Side-chain substitutions in an antibody Fv against NinB protein

The target is NinB protein, with the sequence: MSKKEKPNIVVRKTPRGLQPVSGFDAEMLLAAPIGTEFNLVSLTRRSRPQLRTYWKALNEVVKATGKWPTSEKLHDALKRACGYVEIRYNLDGSSYIATDSISFEAMNHEEFCTYMDQAMAKLAEAVGYDPLAFLEAA

The starting Fv, numbered sequentially along each chain, is: VH: QVQLQESGPGLVKPSQTLSLTCSFSGFSLSAVLVGVGWIRQPSGKGLEWLAHINSDDDKYYNPSLKSRLTISKDTSKNQVSLKITSVTAADTAVYFCARLRSYGRIISSWGQGTLVTVSS VL: DIQMTQSTSSLSASVGDRVTITCRASQSIGSFLNWYQQKPGKAVKLLIYWVSNLRSGVPSRFSGSGSGTDYTLTISSLQQEDFATYFCQQGYTNNPTFGQGTKLEIK

Co-folded model of the target and the binder:
Amino acid sequence: MSKKEKPNIVVRKTPRGLQPVSGFDAEMLLAAPIGTEFNLVSLTRRSRPQLRTYWKALNEVVKATGKWPTSEKLHDALKRACGYVEIRYNLDGSSYIATDSISFEAMNHEEFCTYMDQAMAKLAEAVGYDPLAFLEAA
Amino acid sequence: QVQLQESGPGLVKPSQTLSLTCSFSGFSLSAVLVGVGWIRQPSGKGLEWLAHINSDDDKYYNPSLKSRLTISKDTSKNQVSLKITSVTAADTAVYFCARLRSYGRIISSWGQGTLVTVSS
Amino acid sequence: DIQMTQSTSSLSASVGDRVTITCRASQSIGSFLNWYQQKPGKAVKLLIYWVSNLRSGVPSRFSGSGSGTDYTLTISSLQQEDFATYFCQQGYTNNPTFGQGTKLEIK
């Protein structure tokens, strides 16, 4: 099953039905294939806007530079660069580095902020500009 | 444009509590990845970070001063306050408030500073 | 607690000189190194963040470099308005710390 590395889509019950709360949520809904089924859970905790900001930054870098095929590939590269990896073993005893079991939904706030600090600094170095600059333009 | 203005008492007697207020405009402390912090500079000396508060309500204090410091925010008024208890002459300094980016603790904008003198 | 050291407290130079200001951290700070300029009577100004990223509006004669524990600020051709005190600051932890400052003076 897919990792919980991206934030949940957030909708609000209105008189006209369920509506996305933000442009990001609307975009995520639009990107889902027709017929996609979702579990609806009453939101009882704060959303994680920091994680949404992270993915927005990656998406903007991929669009702007074309250096990585997708934001998911960039994310994988950033996890490796920041040392957020596991060692896994093949049946023949040889090993390889994996990142696909590391879930940001499982990190506490302090752990995620530490990762994001490292990742944004390394990304800035790799692309030569501030990947969070869009926060200043708003 | 981003602006920050410190407000303080000018003169405080030893053992009293120093209260400072930062009023800012051009950004909101409810914005993602934003913080406000306090830095001081004694006359002719270097800069010392005191405390900061982030938009997610996390608060951080200089460990050597932590027992004496309290930082708080009023997001609706665009204000952040700092209190320093039990002041001494060593607390005489120019006090700056500053806008921070939460990741990297980058001080993107500084206030002009306000002088606080601790004297009998 | 991460100590930031600017070993040179004062440096004399002439207009047109290439100037290098150094900053050393007591441990690796993961490229979270920022530079500020302070002039009397003026607000402190961010010059460079994350080692080498120029703040918008900062002249291109300013550059930053370094990694691990050793960092530098370079002014490639010193101008009259560049005489000021320069501070480095680590942002690696939630207790940011500053170097002692390097005052750049007219020779």
């Amino acid at each position: 099953m897919s990792k919980k590395e991206k934030p949940n889509i957030v909708v609000r019950k209105t008189p006209r039905g369920l509506q996305p709360v933000s442009g990001f949520d609307a975009e995520m809904l639009l990107a889902a294939p027709i017929g996609t089924e979702f579990n609806l859970v009453s939101l009882t905790r704060r959303s994680r806007p920091q994680l949404r900001t992270y993915w927005k930054a990656l998406n903007e870098v991929v669009k702007a530079t074309g250096k990585w095929p997708t934001s998911e590939k960039l994310h994988d590269a950033l996890k490796r660069a920041c040392g957020y990896v596991e060692i896994r073993y093949n049946l023949d005893g040889s090993s390889y580095i994996a990142t696909d079991s590391i879930s940001f939904e499982a990190m506490n706030h302090e752990e995620f902020c530490t990762y994001m600090d490292q990742a944004m600094a390394k990304l800035a170095e790799a692309v030569g500009y501030d990947p969070l600059a869009f926060l200043e333009a708003a | 444009q981003v602006q920050l203005q410190e407000s303080g008492p000018g003169l405080v007697k030893p053992s009293q509590t120093l209260s400072l207020t930062c009023s800012f405009s051009g950004f909101s402390l409810s914005a993602v990845l934003v913080g406000v912090g306090w830095i001081r500079q004694p006359s002719g000396k270097g800069l010392e970070w005191l405390a900061h508060i982030n938009s997610d309500d996390d608060k951080y204090y200089n460990p050597s001063l932590k027992s004496r410091l309290t930082i708080s925010k009023d997001t609706s008024k665009n204000q952040v306050s700092l209190k320093i208890t039990s002041v001494t002459a060593a607390d005489t300094a120019v006090y700056f408030c500053a806008r921070l980016r939460s990741y990297g603790r980058i001080i993107s904008s500084w206030g002009q500073g306000t002088l606080v003198t601790v004297s009998s | 607690d991460i100590q930031m050291t600017q070993s040179t407290s004062s440096l004399s130079a002439s207009v047109g000189d290439r100037v290098t200001i150094t900053c050393r951290a007591s441990q690796s700070i993961g490229s979270f190194l920022n530079w500020y300029q302070q002039k009397p009577g003026k607000a402190v100004k961010l010059l460079i963040y994350w080692v080498s990223n120029l703040r918008s509006g900062v002249p291109s004669r300013f550059s930053g470099s370094g990694s691990g524990t050793d960092y530098t600020l370079t002014i490639s051709s010193l101008q009259q308005e560049d005489f000021a005190t320069y501070f480095c600051q680590q942002g690696y932890t939630n207790n940011p710390t500053f170097g002692q400052g390097t005052k750049l003076e007219i020779k």

Every structure and effect described here comes from computational prediction, and none is measured.

The first variant changes Y to G at heavy-chain position 103, in CDR-H3. If this substitution is applied, predicted binding goes down. Heavy-chain Y103 lies against C113, M116 and D117 on a target helix, whereas the glycine variant cannot be placed on the target with confidence. Losing the ring probably uncovers this partly nonpolar patch and may also loosen the loop. The starting design remains the template, the best design so far.

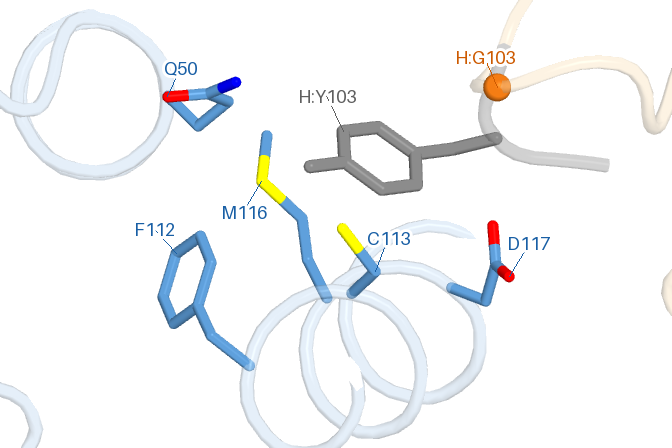
Heavy-chain Y to G at position 103 is overlaid on the template pose, with the old side chain gray, the new residue orange and target residues including C113, M116 and D117 blue. These views use one predicted model apiece and draw its polar contacts as dashes; the text follows the consensus of the predictions, so the two can differ.

For R to Y at heavy-chain position 105, also in CDR-H3, modelled binding deteriorates relative to the template. The arginine forms a salt bridge with target D117, and with tyrosine no reliable complex emerges. A neutral ring cannot supply the opposing charge, which is the likely cause.

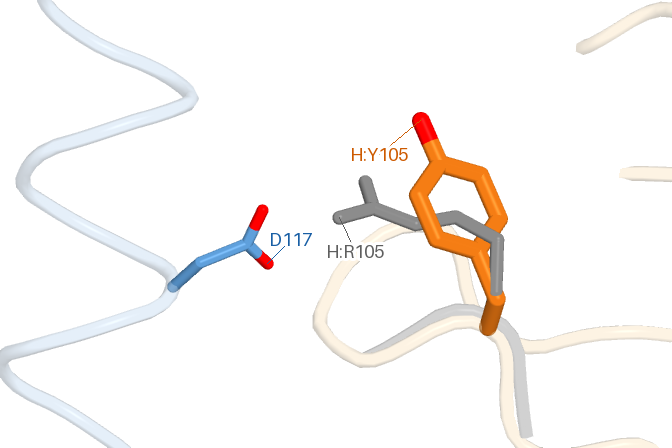
Heavy-chain R to Y at position 105 is overlaid on the template pose beside target D117.

With V to W at heavy-chain position 32, in CDR-H1, the computed verdict is a loss. Valine rests on target P49, while the tryptophan variant has no well-defined binding mode. The space against this helix may suit a compact side chain and be too tight for an indole.

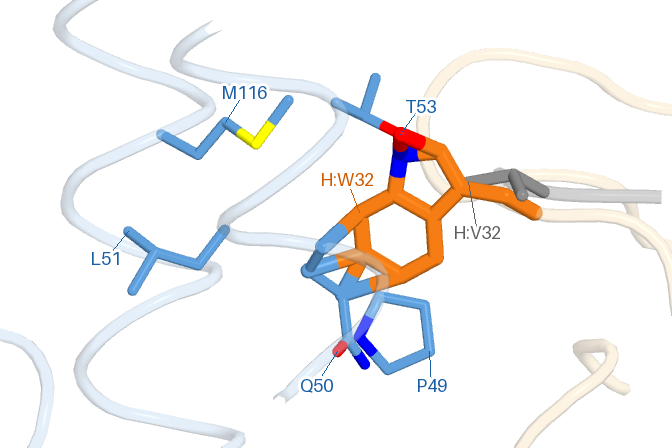
Heavy-chain V to W at position 32 is shown near target P49, Q50 and T53.

Examined in silico, L to G at heavy-chain position 33 looks like a downgrade. This CDR-H1 leucine touches target T53, L132 and L135, spanning segments far apart in sequence. Without it the placement of the Fv becomes uncertain, plausibly because glycine leaves a gap in a small hydrophobic cluster. The template is still the starting design.

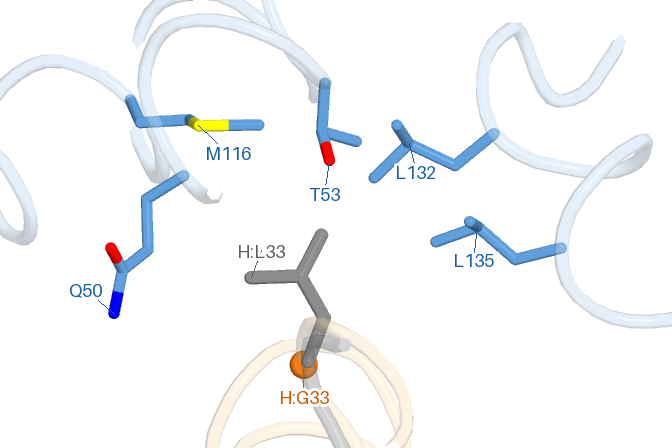
Heavy-chain L to G at position 33 is overlaid on the template pose near target T53, L132 and L135.

What N to I at light-chain position 53 does is raise predicted binding greatly. The asparagine, in CDR-L2, only grazes target G128, Y129 and D130, whereas isoleucine settles against Y129 in a target loop. A branched hydrocarbon probably suits that aromatic neighbor better than an amide, which is costly to withdraw from water unless it finds hydrogen-bond partners. This variant becomes the template.

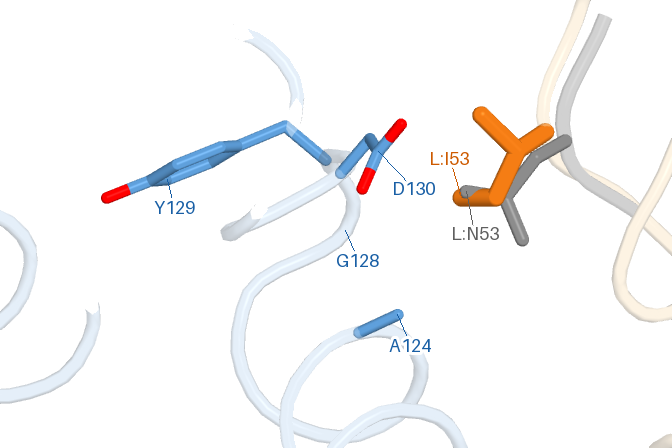
Light-chain N to I at position 53 is shown with target A124, G128, Y129 and D130.

The variant with W to E at light-chain position 50 is predicted to perform far worse than the template. The CDR-L2 tryptophan covers M120, A121 and A124, a nonpolar face of a target helix, and the glutamate variant yields no dependable pose. Glutamate offers less surface and brings a negative charge near target D130, and either feature could contribute. Tryptophan is retained.

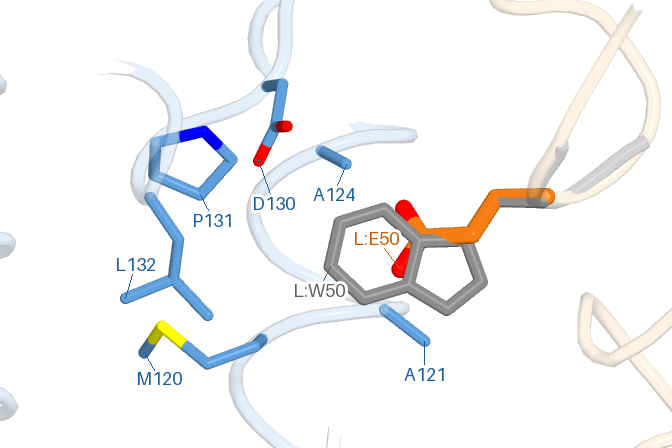
Light-chain W to E at position 50 is overlaid on the template pose near target M120, A121, A124 and D130.

If F to M is applied at light-chain position 32, in CDR-L1, expected binding stays about level. Methionine lies against target D117 and A121, just as phenylalanine does. The site appears to accept a sizable nonpolar group whether or not it is aromatic. The template keeps phenylalanine.

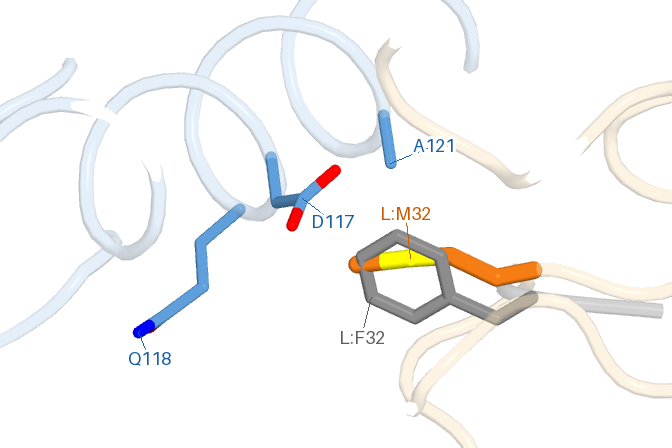
Light-chain F to M at position 32 is shown with target D117, Q118 and A121.

For Y to F at heavy-chain position 103, computed binding improves relative to the template. The ring still meets target C113, M116 and D117, and the new contacts arise elsewhere. Heavy-chain V32 reaches target Q50, heavy-chain D56 makes a backbone hydrogen bond to target R46, and light-chain I53 touches target D130. Read alongside the glycine variant, this suggests that the ring is what matters, and that removing its hydroxyl may let the Fv seat more closely. The substitution joins light-chain I53 in the template.

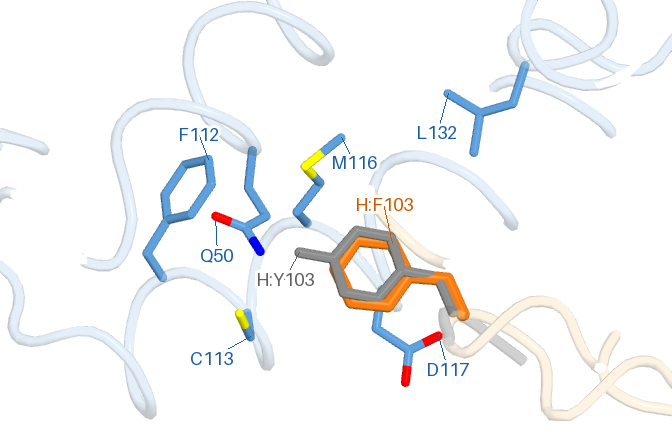
Heavy-chain Y to F at position 103 is shown near target Q50, C113, M116 and D117.

With R to H at heavy-chain position 105, the predicted verdict is a large loss. The template's salt bridge to target D117 gives way to a complex of uncertain geometry. Histidine is shorter than arginine and mostly uncharged at neutral pH. Since tyrosine also fares poorly here, the position seems to need a positive charge with sufficient reach, and arginine stays.

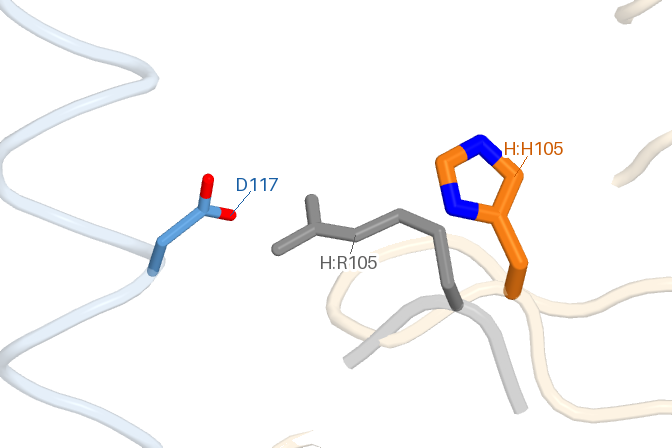
Heavy-chain R to H at position 105 is shown beside target D117.

Checked computationally, W to V at light-chain position 50 looks like a severe downgrade. Tryptophan spreads across target M120, A121, A124 and D130, while valine merely brushes A124. Heavy-chain L33 gains contact with target T53, but heavy-chain V32 parts from target Q50. Hydrogen bonds also disappear between the heavy-chain G104 backbone and target D117, and between light-chain S31 and target E125. Both valine and glutamate fall well short, so nonpolar character alone seems insufficient without the breadth of the indole. The template is unchanged.

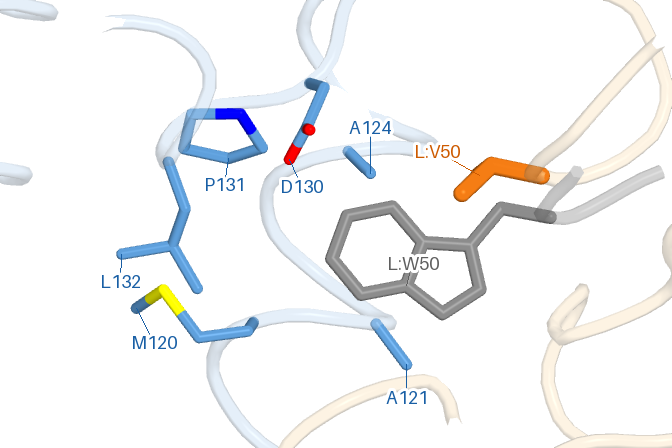
Light-chain W to V at position 50 is shown near target M120, A121, A124 and D130.

The effect of S to A at heavy-chain position 102, in CDR-H3, is to reduce modelled binding sharply. Neither residue makes a persistent contact with the target, so direct interactions do not explain the result. Elsewhere, heavy-chain V32 loses target Q50, heavy-chain L33 loses target L132, and light-chain I53 loses target D130. The serine hydroxyl may help hold the loop in shape, although this is conjecture. Serine is kept.

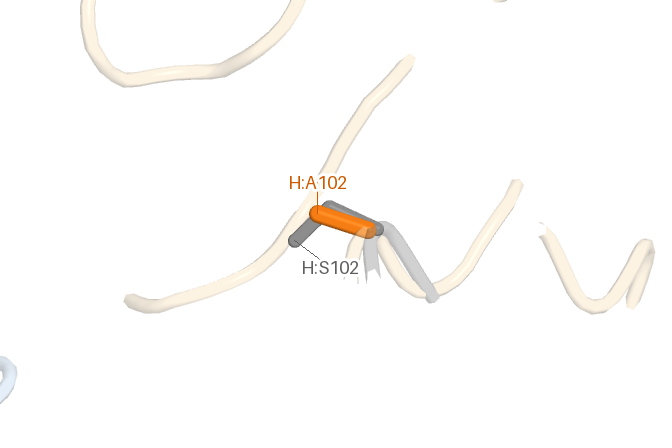
Heavy-chain S to A at position 102 is shown with no target residue close enough to be drawn.

Against the target, the variant with R to H at heavy-chain position 101 is expected to perform far worse than the template. This CDR-H3 arginine forms a salt bridge with target D130, and with histidine the Fv finds no convincing orientation. The shorter, largely neutral side chain probably cannot sustain the ion pair. The substitution is not carried forward.

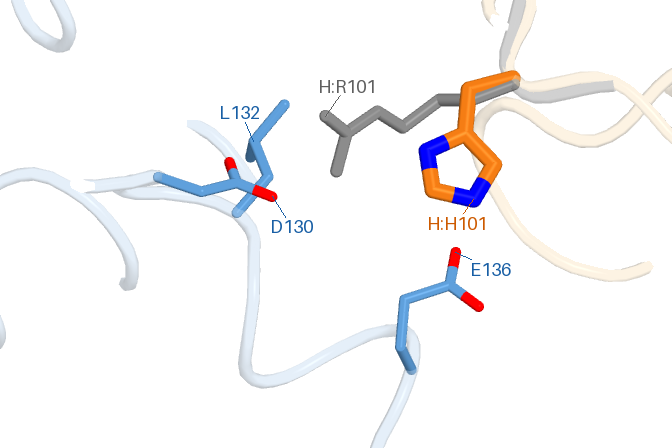
Heavy-chain R to H at position 101 is overlaid on the template pose near target D130, L132 and E136.

If G to S is applied at heavy-chain position 104, in CDR-H3, predicted binding remains much the same. Serine preserves the backbone hydrogen bond to target D117 and also bonds to it through the side chain. Heavy-chain R101 gains a salt bridge to target E136, and light-chain I53 exchanges contact with target D130 for A124. The added polar interactions may only repay the cost of displacing water or adjusting the loop. The template keeps glycine.

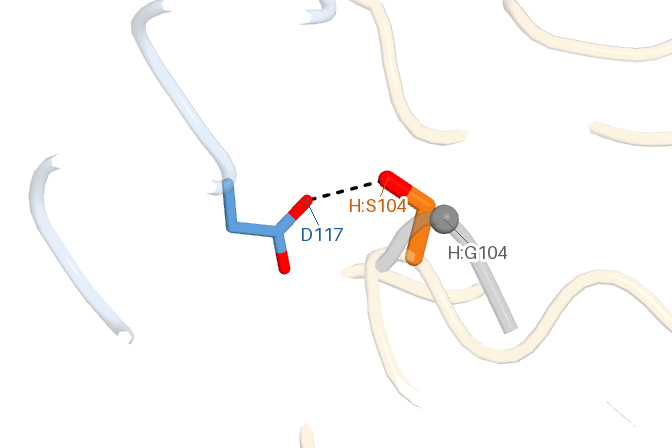
Heavy-chain G to S at position 104 is shown beside target D117.

For S to F at heavy-chain position 108, in CDR-H3, computed binding improves over the template. Serine has no lasting contact with the target, whereas phenylalanine rests against target E136. Heavy-chain R101 also gains a salt bridge to that glutamate and a hydrogen bond to the backbone of target L132. The ring may both bury additional surface and steady this polar network. The substitution enters the template.

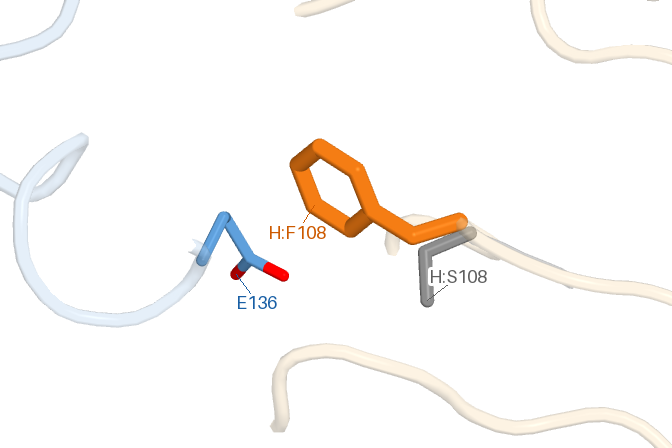
Heavy-chain S to F at position 108 is shown beside target E136.

The best design overall combines N to I at light-chain position 53, Y to F at heavy-chain position 103 and S to F at heavy-chain position 108. It is predicted to bind far better than the starting design, and its interface is modelled with confidence.

Its sequence is: VH: QVQLQESGPGLVKPSQTLSLTCSFSGFSLSAVLVGVGWIRQPSGKGLEWLAHINSDDDKYYNPSLKSRLTISKDTSKNQVSLKITSVTAADTAVYFCARLRSFGRIIFSWGQGTLVTVSS VL: DIQMTQSTSSLSASVGDRVTITCRASQSIGSFLNWYQQKPGKAVKLLIYWVSILRSGVPSRFSGSGSGTDYTLTISSLQQEDFATYFCQQGYTNNPTFGQGTKLEIK

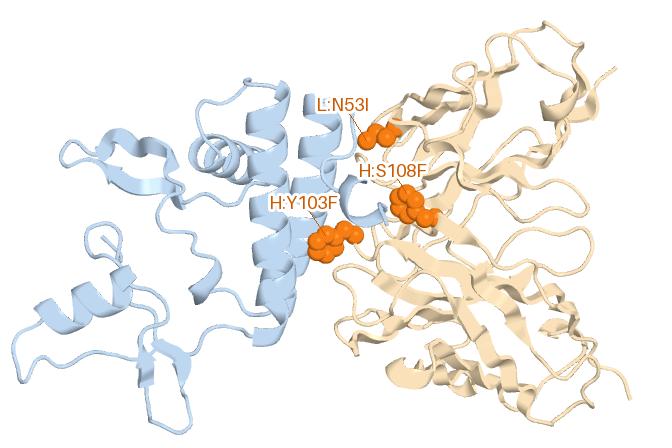
The whole final complex is shown with the target pale blue, the binder pale orange and the side chains that differ from the start as orange spheres.

The predictions favor a binder that covers the helical target surface from C113 to A124 with substantial nonpolar side chains. Heavy-chain position 103 does best with a ring, phenylalanine ahead of tyrosine. Light-chain position 50 favors the broad tryptophan, while light-chain position 32 accepts phenylalanine or methionine. Beyond this surface, the preferred residues are light-chain I53 against target Y129, heavy-chain F108 against target E136, heavy-chain L33 against target L132 and L135, and the compact heavy-chain V32 against target P49.

The predictions also favor long, positively charged partners for the target's acidic residues, with heavy-chain R105 meeting D117 and heavy-chain R101 meeting D130 and E136. They argue against replacing these arginines with neutral rings, stripping heavy-chain positions 33 or 103 to glycine, placing a small or acidic residue at light-chain position 50, or putting a residue as bulky as tryptophan at heavy-chain position 32. A further hydrogen bond from heavy-chain position 104 brings no clear computed benefit, while serine at heavy-chain position 102 is strongly preferred to alanine despite having no stable contact with the target.